Student: The target is UPF0125 protein CV_3462 from Chromobacterium violaceum: MTEKLSVEVAYARPDRQWLVALTLPAGATALDAALASGILEACPELDRTALKLGVFGKAAKPDAALREHDRVEIYRPLLADPKEVRRQRAEAGKRMKKGG

Its site spans helices, strands and loops. The starting binder is an antibody Fv: VH: EVQLLESGGGLVQPGGSLRLSCAASGFTLSNDYMSWVRQAPGKGLEWVSSIFSDGDEIYYADSVKGRFTISRDNSKNTLYLQMNSLRAEDTAVYYCARINLYSIFTNKDSVVWGQGTTVTVSS VL: QAVLTQPASLSASPGASASLTCTLRSGIDVSLYTIYWYQQKPGSPPQYLLRYLTESLKQQGSGVPSRFSGSKDASANAGILLISGLQSEDEADYYCMIIQSSKWVFGGGTKLTVL

In silico complex, binder last:
Amino acid sequence: MTEKLSVEVAYARPDRQWLVALTLPAGATALDAALASGILEACPELDRTALKLGVFGKAAKPDAALREHDRVEIYRPLLADPKEVRRQRAEAGKRMKKGG
Amino acid sequence: EVQLLESGGGLVQPGGSLRLSCAASGFTLSNDYMSWVRQAPGKGLEWVSSIFSDGDEIYYADSVKGRFTISRDNSKNTLYLQMNSLRAEDTAVYYCARINLYSIFTNKDSVVWGQGTTVTVSS
Amino acid sequence: QAVLTQPASLSASPGASASLTCTLRSGIDVSLYTIYWYQQKPGSPPQYLLRYLTESLKQQGSGVPSRFSGSKDASANAGILLISGLQSEDEADYYCMIIQSSKWVFGGGTKLTVL
């Protein structure tokens, strides 16, 4: 019998947010939740080796153990320029928008 | 039952164009990571392009950037790949594939492949 | 350097086990990625077998026999597909995949021959 936790993982951009519900095994960490959420697959701006995480608005270490109904928050990377964000997204995949 | 059915393959000359379709049934495209993956004769699997849930996130392999455009029509539950400026090396079977990223450890039908449609680029 | 490396071929006898490796490039940590596995028989599309993040965060594909299992070898920086009790129908090509920076990255595939 494996005890399980119901948790959520959240991530927000200015134009969109993610909120993903997960069932994880007891002893799961904040990093486990982030990796299992699918958000890192969807959001190439997030660096798996340097995630900034929180639980209910407080910074959390990746190895922080989770509790029932915890919400893990993935913090958006610091960005100085909205044009730089658009450029990074274009380089990641959208260069073909105008002309094919 | 979740199913994907590709169509639109055929024989085309270098420099030509072709539009592939992938009809989805058993789910709504809006929540899924949809991709085109190709396989040249006797070769391995090569990712081509992906489109995310509502169409805001689109990604291409370097080999097809500027030539291929992925899109979808939610009213027809259909994914498309517009292929322009085709080259001999684009000859392959093209598969449509789906991954449900947001329930990745609970849904046994979370990864589905279509049957494939063959594109031959030959002069 | 390839992101994912698989041996080109592997042979094993019926009833034995086969361990198929998927090694990530140096600098890409296997512990941070879900490893997807696919089986492909000649003339057929790929079929999803399973995905593995940790022993408690894994998923078997629909209809995939329990003799297929995933794991990781952290010291080798590799995902592993184990097939126990090999049967003749397990002869196929096997591909691993990760999703990195929103791109699907496949290994080169391993041709498994059963005797």

How do they meet?

Tutor: Heavy-chain loops reach target Arg13, Arg16 and Trp18, while light-chain loops cover target Pro25, Leu35 and Arg48. All structures and outcomes here are computed, not measured. Numbering is sequential along each chain, and residues without a chain label are the target's.

Student: Light-chain Ser102 hydrogen-bonds to Glu41's backbone and touches Pro44. Does light-chain Ser102Tyr bind less well than the start?

Tutor: Yes, far less well by prediction, so the start remains the incumbent. No reliable pose emerges; perhaps the ring cannot fit where serine does.

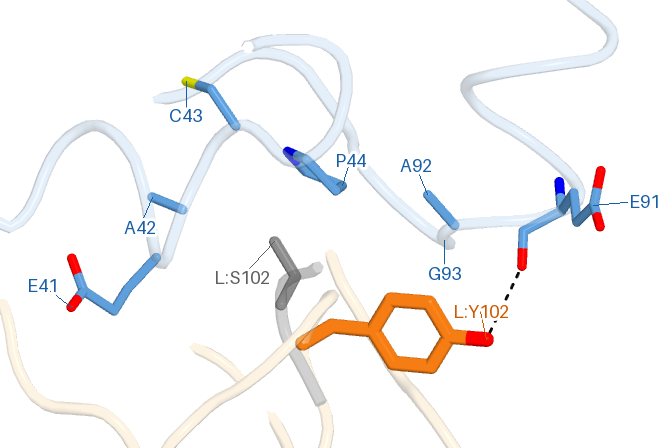
Light-chain Ser102Tyr near target Glu41 and Pro44, with the old side chain gray, the new orange and the target blue. Each close-up shows one of several predicted models, with close polar atoms joined by dashes; the text counts only contacts that most of the models share.

Student: Heavy-chain Ser53 hydrogen-bonds to Arg16; light-chain Leu57 touches Leu24 and Pro25. Is binding tighter or looser with heavy-chain Ser53Pro/light-chain Leu57Ile?

Tutor: Predicted tighter, making this the incumbent. Proline loses the bond, while isoleucine touches Pro25 and Asp32. Its branching may fit better, but neither change is isolated.

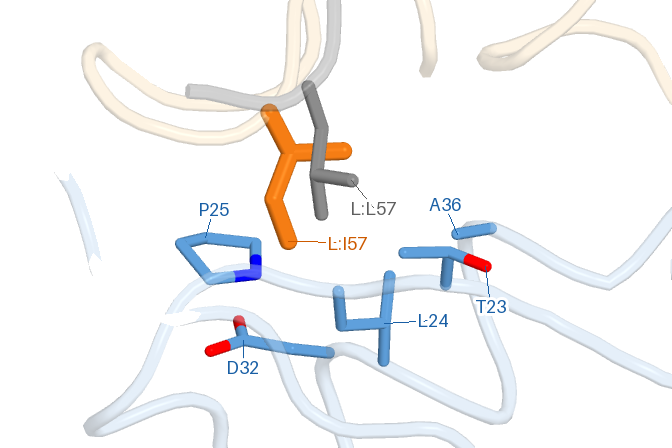
Light-chain Leu57Ile near target Pro25 and Asp32.

Student: Heavy-chain Tyr33 lacks steady contact, heavy-chain Ile58 grazes Lys98, and light-chain Ser56 and Ile57 share Pro25. Which way does affinity move with heavy-chain Tyr33Phe/Ile58Thr plus light-chain Ser56Thr/Ile57Leu?

Tutor: Downward, in the prediction. Both light-chain positions keep Pro25. Heavy-chain Glu57 approaches Asp15, possibly repelling it, but also pairs with Arg89, so the cause is unclear.

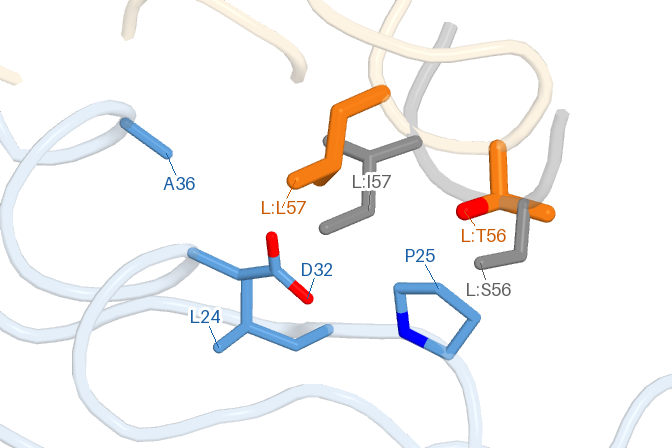
Light-chain Ser56Thr/Ile57Leu near target Leu24, Pro25 and Asp32.

Student: Heavy-chain Tyr102 hydrogen-bonds to Trp18 and rests against it, Val20 and Gly38. Does heavy-chain Tyr102Gly reduce affinity?

Tutor: Yes, it reduces predicted affinity. Glycine only brushes Ala21, Leu22 and Ala36. Having no side chain may cost packing and loosen the loop.

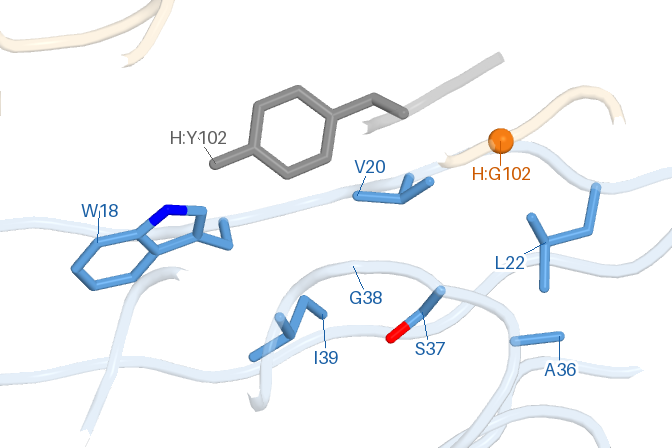
Heavy-chain Tyr102Gly near target Trp18 and Val20.

Student: Evaluate heavy-chain Ile58Ala/Tyr102Thr, which replaces that same tyrosine and the isoleucine grazing Lys98.

Tutor: It probably matches the incumbent, which stays. Threonine only skims Val20 and Ala21, but the binder shifts, bringing heavy-chain Tyr59 and Tyr60 against Glu91. That may offset the lost ring.

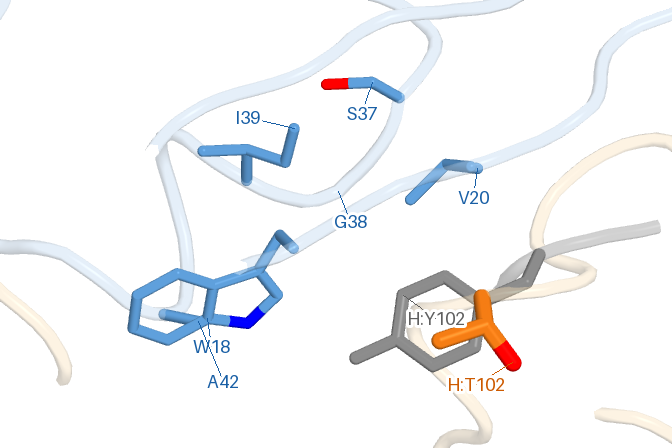
Heavy-chain Tyr102Thr near target Trp18 and Val20.

Student: Heavy-chain Phe52 lies against Glu41 and Ala42; heavy-chain Gly55 has no steady partner. Does heavy-chain Phe52Trp/Gly55Trp make a better or worse binder?

Tutor: A slightly worse one, as modelled. In a shifted pose, both tryptophans reach Arg86, and the second hydrogen-bonds to Asp15. However, heavy-chain Asp54 also nears Asp15, and repulsion may cancel the added packing.

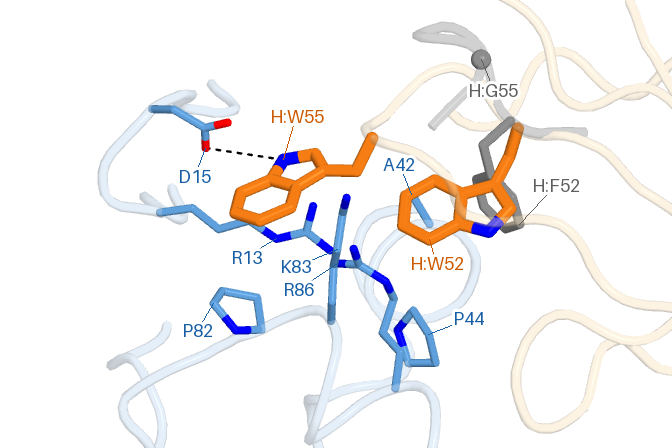
Heavy-chain Phe52Trp/Gly55Trp near target Asp15, Ala42 and Arg86, with the old binder overlaid on the new pose.

Student: Heavy-chain Tyr59 brushes Ala42 and Pro44. Light-chain Leu32 touches Arg48 and Thr49, its backbone bonding to the arginine. Does heavy-chain Tyr59Ser/light-chain Leu32Gln bind less well?

Tutor: Yes, it is predicted to bind far less well, and has no dependable pose. Polar replacements may sacrifice nonpolar packing at either position.

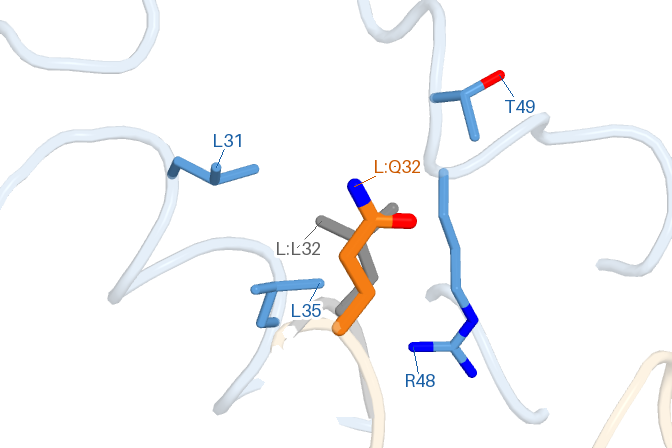
Light-chain Leu32Gln near target Leu35, Arg48 and Thr49.

Student: Heavy-chain Glu57 forms salt bridges with Arg13 and Arg16; light-chain Leu53 sits against Leu35 and Ala36. Is heavy-chain Glu57Asp/light-chain Leu53Trp tighter or looser?

Tutor: Far looser, by computation. The mutant cannot be placed with confidence. Aspartate might fall short of the arginines, or tryptophan might crowd the helix.

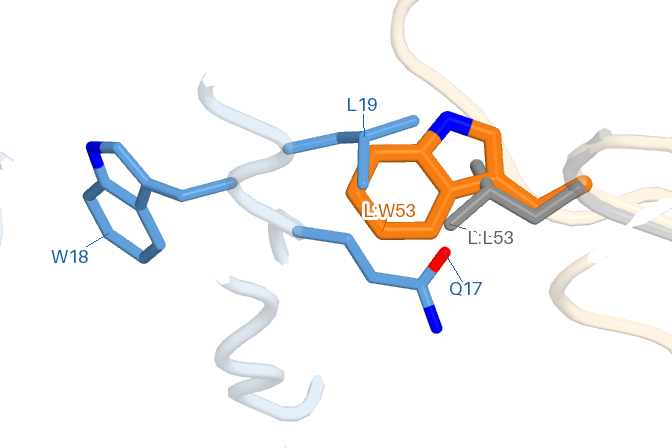
Light-chain Leu53Trp near target Gln17, Trp18 and Leu19, with the old binder overlaid on the new pose.

Student: Where does affinity go with heavy-chain Phe52Gln, replacing the ring against Glu41 and Ala42?

Tutor: Predicted affinity goes upward, giving a new incumbent. Glutamine still touches Ala42 and hydrogen-bonds to its backbone. An amide probably suits this exposed backbone better than a nonpolar ring.

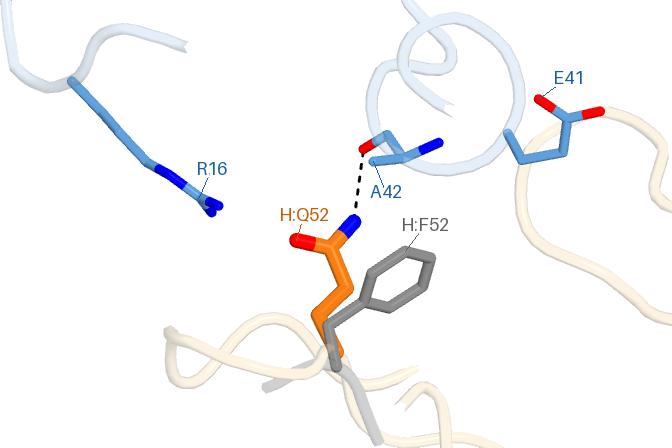
Heavy-chain Phe52Gln near target Glu41 and Ala42.

Student: Heavy-chain Glu57 pairs with Arg13, light-chain Ser56 and Ile57 meet Pro25, and light-chain Ser101 grazes Pro44. Does heavy-chain Glu57Trp plus light-chain Ser56Phe/Ile57His/Ser101Ile reduce affinity?

Tutor: Yes, modelled affinity falls sharply. Tryptophan trades the salt bridge for packing, and histidine bonds to Thr23's backbone. Light-chain Ile99 and Ser102 lose their hydrogen bonds to Arg48 and Glu41, which may matter more.

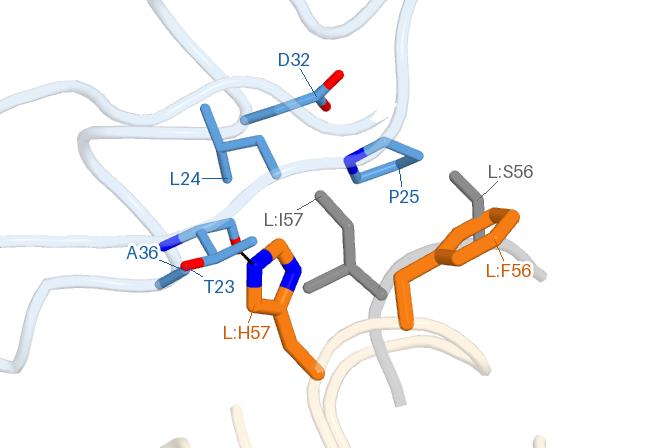
Light-chain Ser56Phe/Ile57His near target Thr23, Leu24 and Pro25.

Student: Evaluate heavy-chain Pro53Leu/Glu57Ser/Ser103Gly/Ile104Leu. The glutamate pairs with Arg13, the isoleucine brushes Ala36, and the others lack steady contacts.

Tutor: It probably outperforms the incumbent slightly, and replaces it. The pose shifts, with heavy-chain Leu104 settling on Gly38 and heavy-chain Leu101 gaining Ala42. Closer packing may outweigh the lost salt bridge, though no single change can be credited.

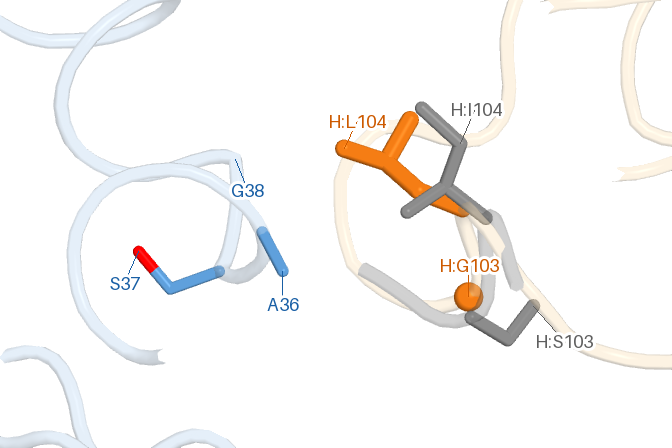
Heavy-chain Ser103Gly/Ile104Leu near target Ala36, Ser37 and Gly38.

Student: Heavy-chain Gln52, Ile58, Tyr102 and Leu104 respectively bond to Ala42, graze Arg95, bond to Trp18 and touch Gly38. Is heavy-chain Gln52Glu/Ile58Ala/Tyr102Phe/Leu104Ile better or worse?

Tutor: A worse binder, by prediction. The pose moves, and glutamate pairs with Arg16 while heavy-chain Asp54 loses that pairing. Phenylalanine touches Trp18 without the hydrogen bond, and the new isoleucine misses Gly38. Any of these losses could contribute.

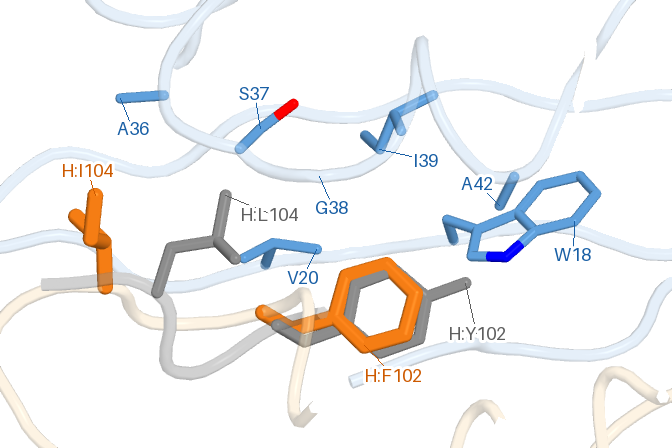
Heavy-chain Tyr102Phe/Leu104Ile near target Trp18, Val20 and Gly38.

Student: Heavy-chain Asp54 forms a salt bridge with Arg16; heavy-chain Leu101 covers Gly38, Glu41 and Ala42. Does heavy-chain Asp54Val/Leu101Ile bind less well?

Tutor: No, it is expected to bind about as well, and the incumbent stays. Valine holds Arg16 through packing and a backbone hydrogen bond, while isoleucine keeps Gly38 and Ala42. The salt bridge appears replaceable.

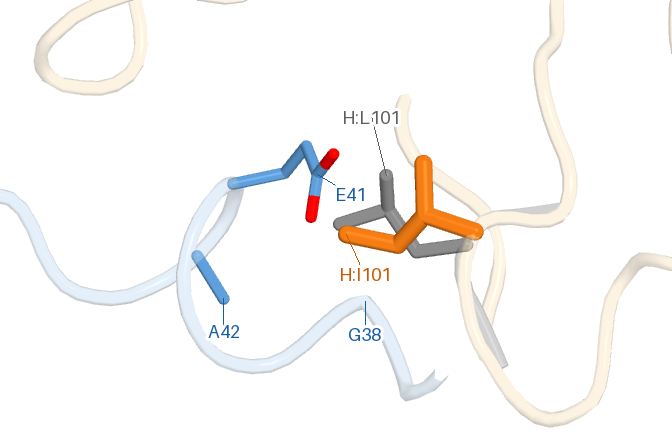
Heavy-chain Leu101Ile near target Gly38, Glu41 and Ala42.

Student: Heavy-chain Asp109Ser/light-chain Gln100His replaces two residues without steady target contacts. Tighter or looser?

Tutor: Slightly tighter, as computed, so it becomes the incumbent. Neither new residue engages the target, but heavy-chain Leu104 gains a backbone-to-backbone hydrogen bond with Ala36. The effect may be indirect, through loop shape.

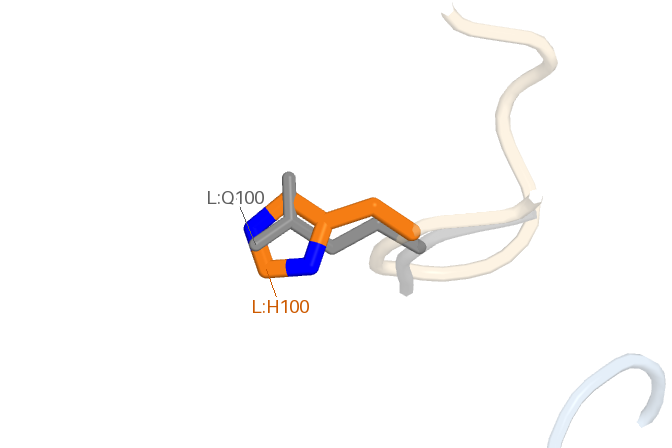
Light-chain Gln100His, with no target residue close enough to draw.

Student: Heavy-chain Ile58 now touches Lys98, and heavy-chain Gly103 shares a backbone hydrogen bond with Ser37. Which way does affinity move with heavy-chain Ile58Ala/Gly103Ser?

Tutor: Predicted affinity stays about level, and the incumbent remains. The pose shifts, both contacts disappear, and heavy-chain Leu104 releases Ala36 and Gly38. New packing on Pro44 and Leu24 may compensate.

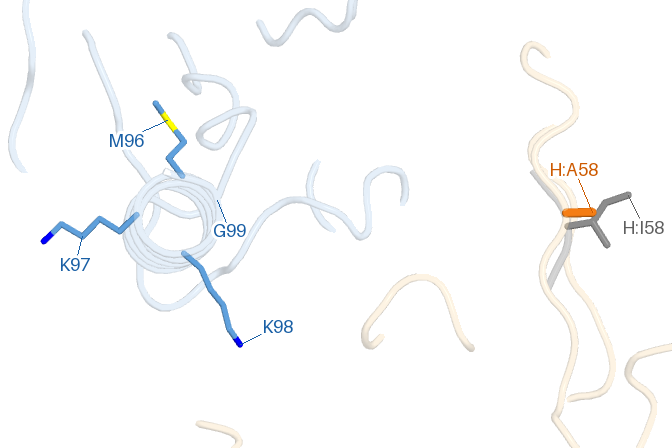
Heavy-chain Ile58Ala near target Met96, Lys97 and Lys98.

Student: Which design is best overall?

Tutor: The one carrying heavy-chain Phe52Gln/Ser53Leu/Glu57Ser/Ser103Gly/Ile104Leu/Asp109Ser and light-chain Leu57Ile/Gln100His. It is predicted to bind far better than the start, with a confidently modelled interface: VH: EVQLLESGGGLVQPGGSLRLSCAASGFTLSNDYMSWVRQAPGKGLEWVSSIQLDGDSIYYADSVKGRFTISRDNSKNTLYLQMNSLRAEDTAVYYCARINLYGLFTNKSSVVWGQGTTVTVSS VL: QAVLTQPASLSASPGASASLTCTLRSGIDVSLYTIYWYQQKPGSPPQYLLRYLTESIKQQGSGVPSRFSGSKDASANAGILLISGLQSEDEADYYCMIIHSSKWVFGGGTKLTVL

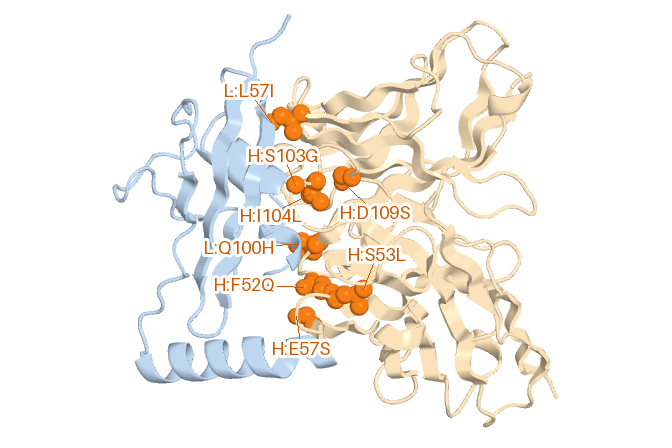
The final complex, with the target pale blue, the binder pale orange and side chains differing from the start as orange spheres.

Student: What does this target want from a binder?

Tutor: The predictions favor close packing and hydrogen bonds to the target's backbone from Ala36 to Ala42. Heavy-chain Gln52 has the clearest support, as the only gain from a lone change. Heavy-chain Gly103, Leu104 and Phe105 line that stretch with a small residue and two hydrophobic ones. Heavy-chain Tyr102 links it to Trp18 and Val20, although threonine is tolerated in one shifted double mutant.

They also favor keeping aliphatic light-chain Leu32 on Arg48, light-chain Leu53 on Leu35 and Ala36, and light-chain Ile57 on Pro25. Light-chain Ile99 and the small, polar light-chain Ser102 supply hydrogen bonds to Arg48 and Glu41. Salt bridges to Arg13 and Arg16 seem negotiable.

The predictions disfavor glycine at heavy-chain 102 and tyrosine at light-chain 102. Mutants with glutamine at light-chain 32 or large rings at light-chain 53 or 56 also fare badly, though accompanying changes may share the blame.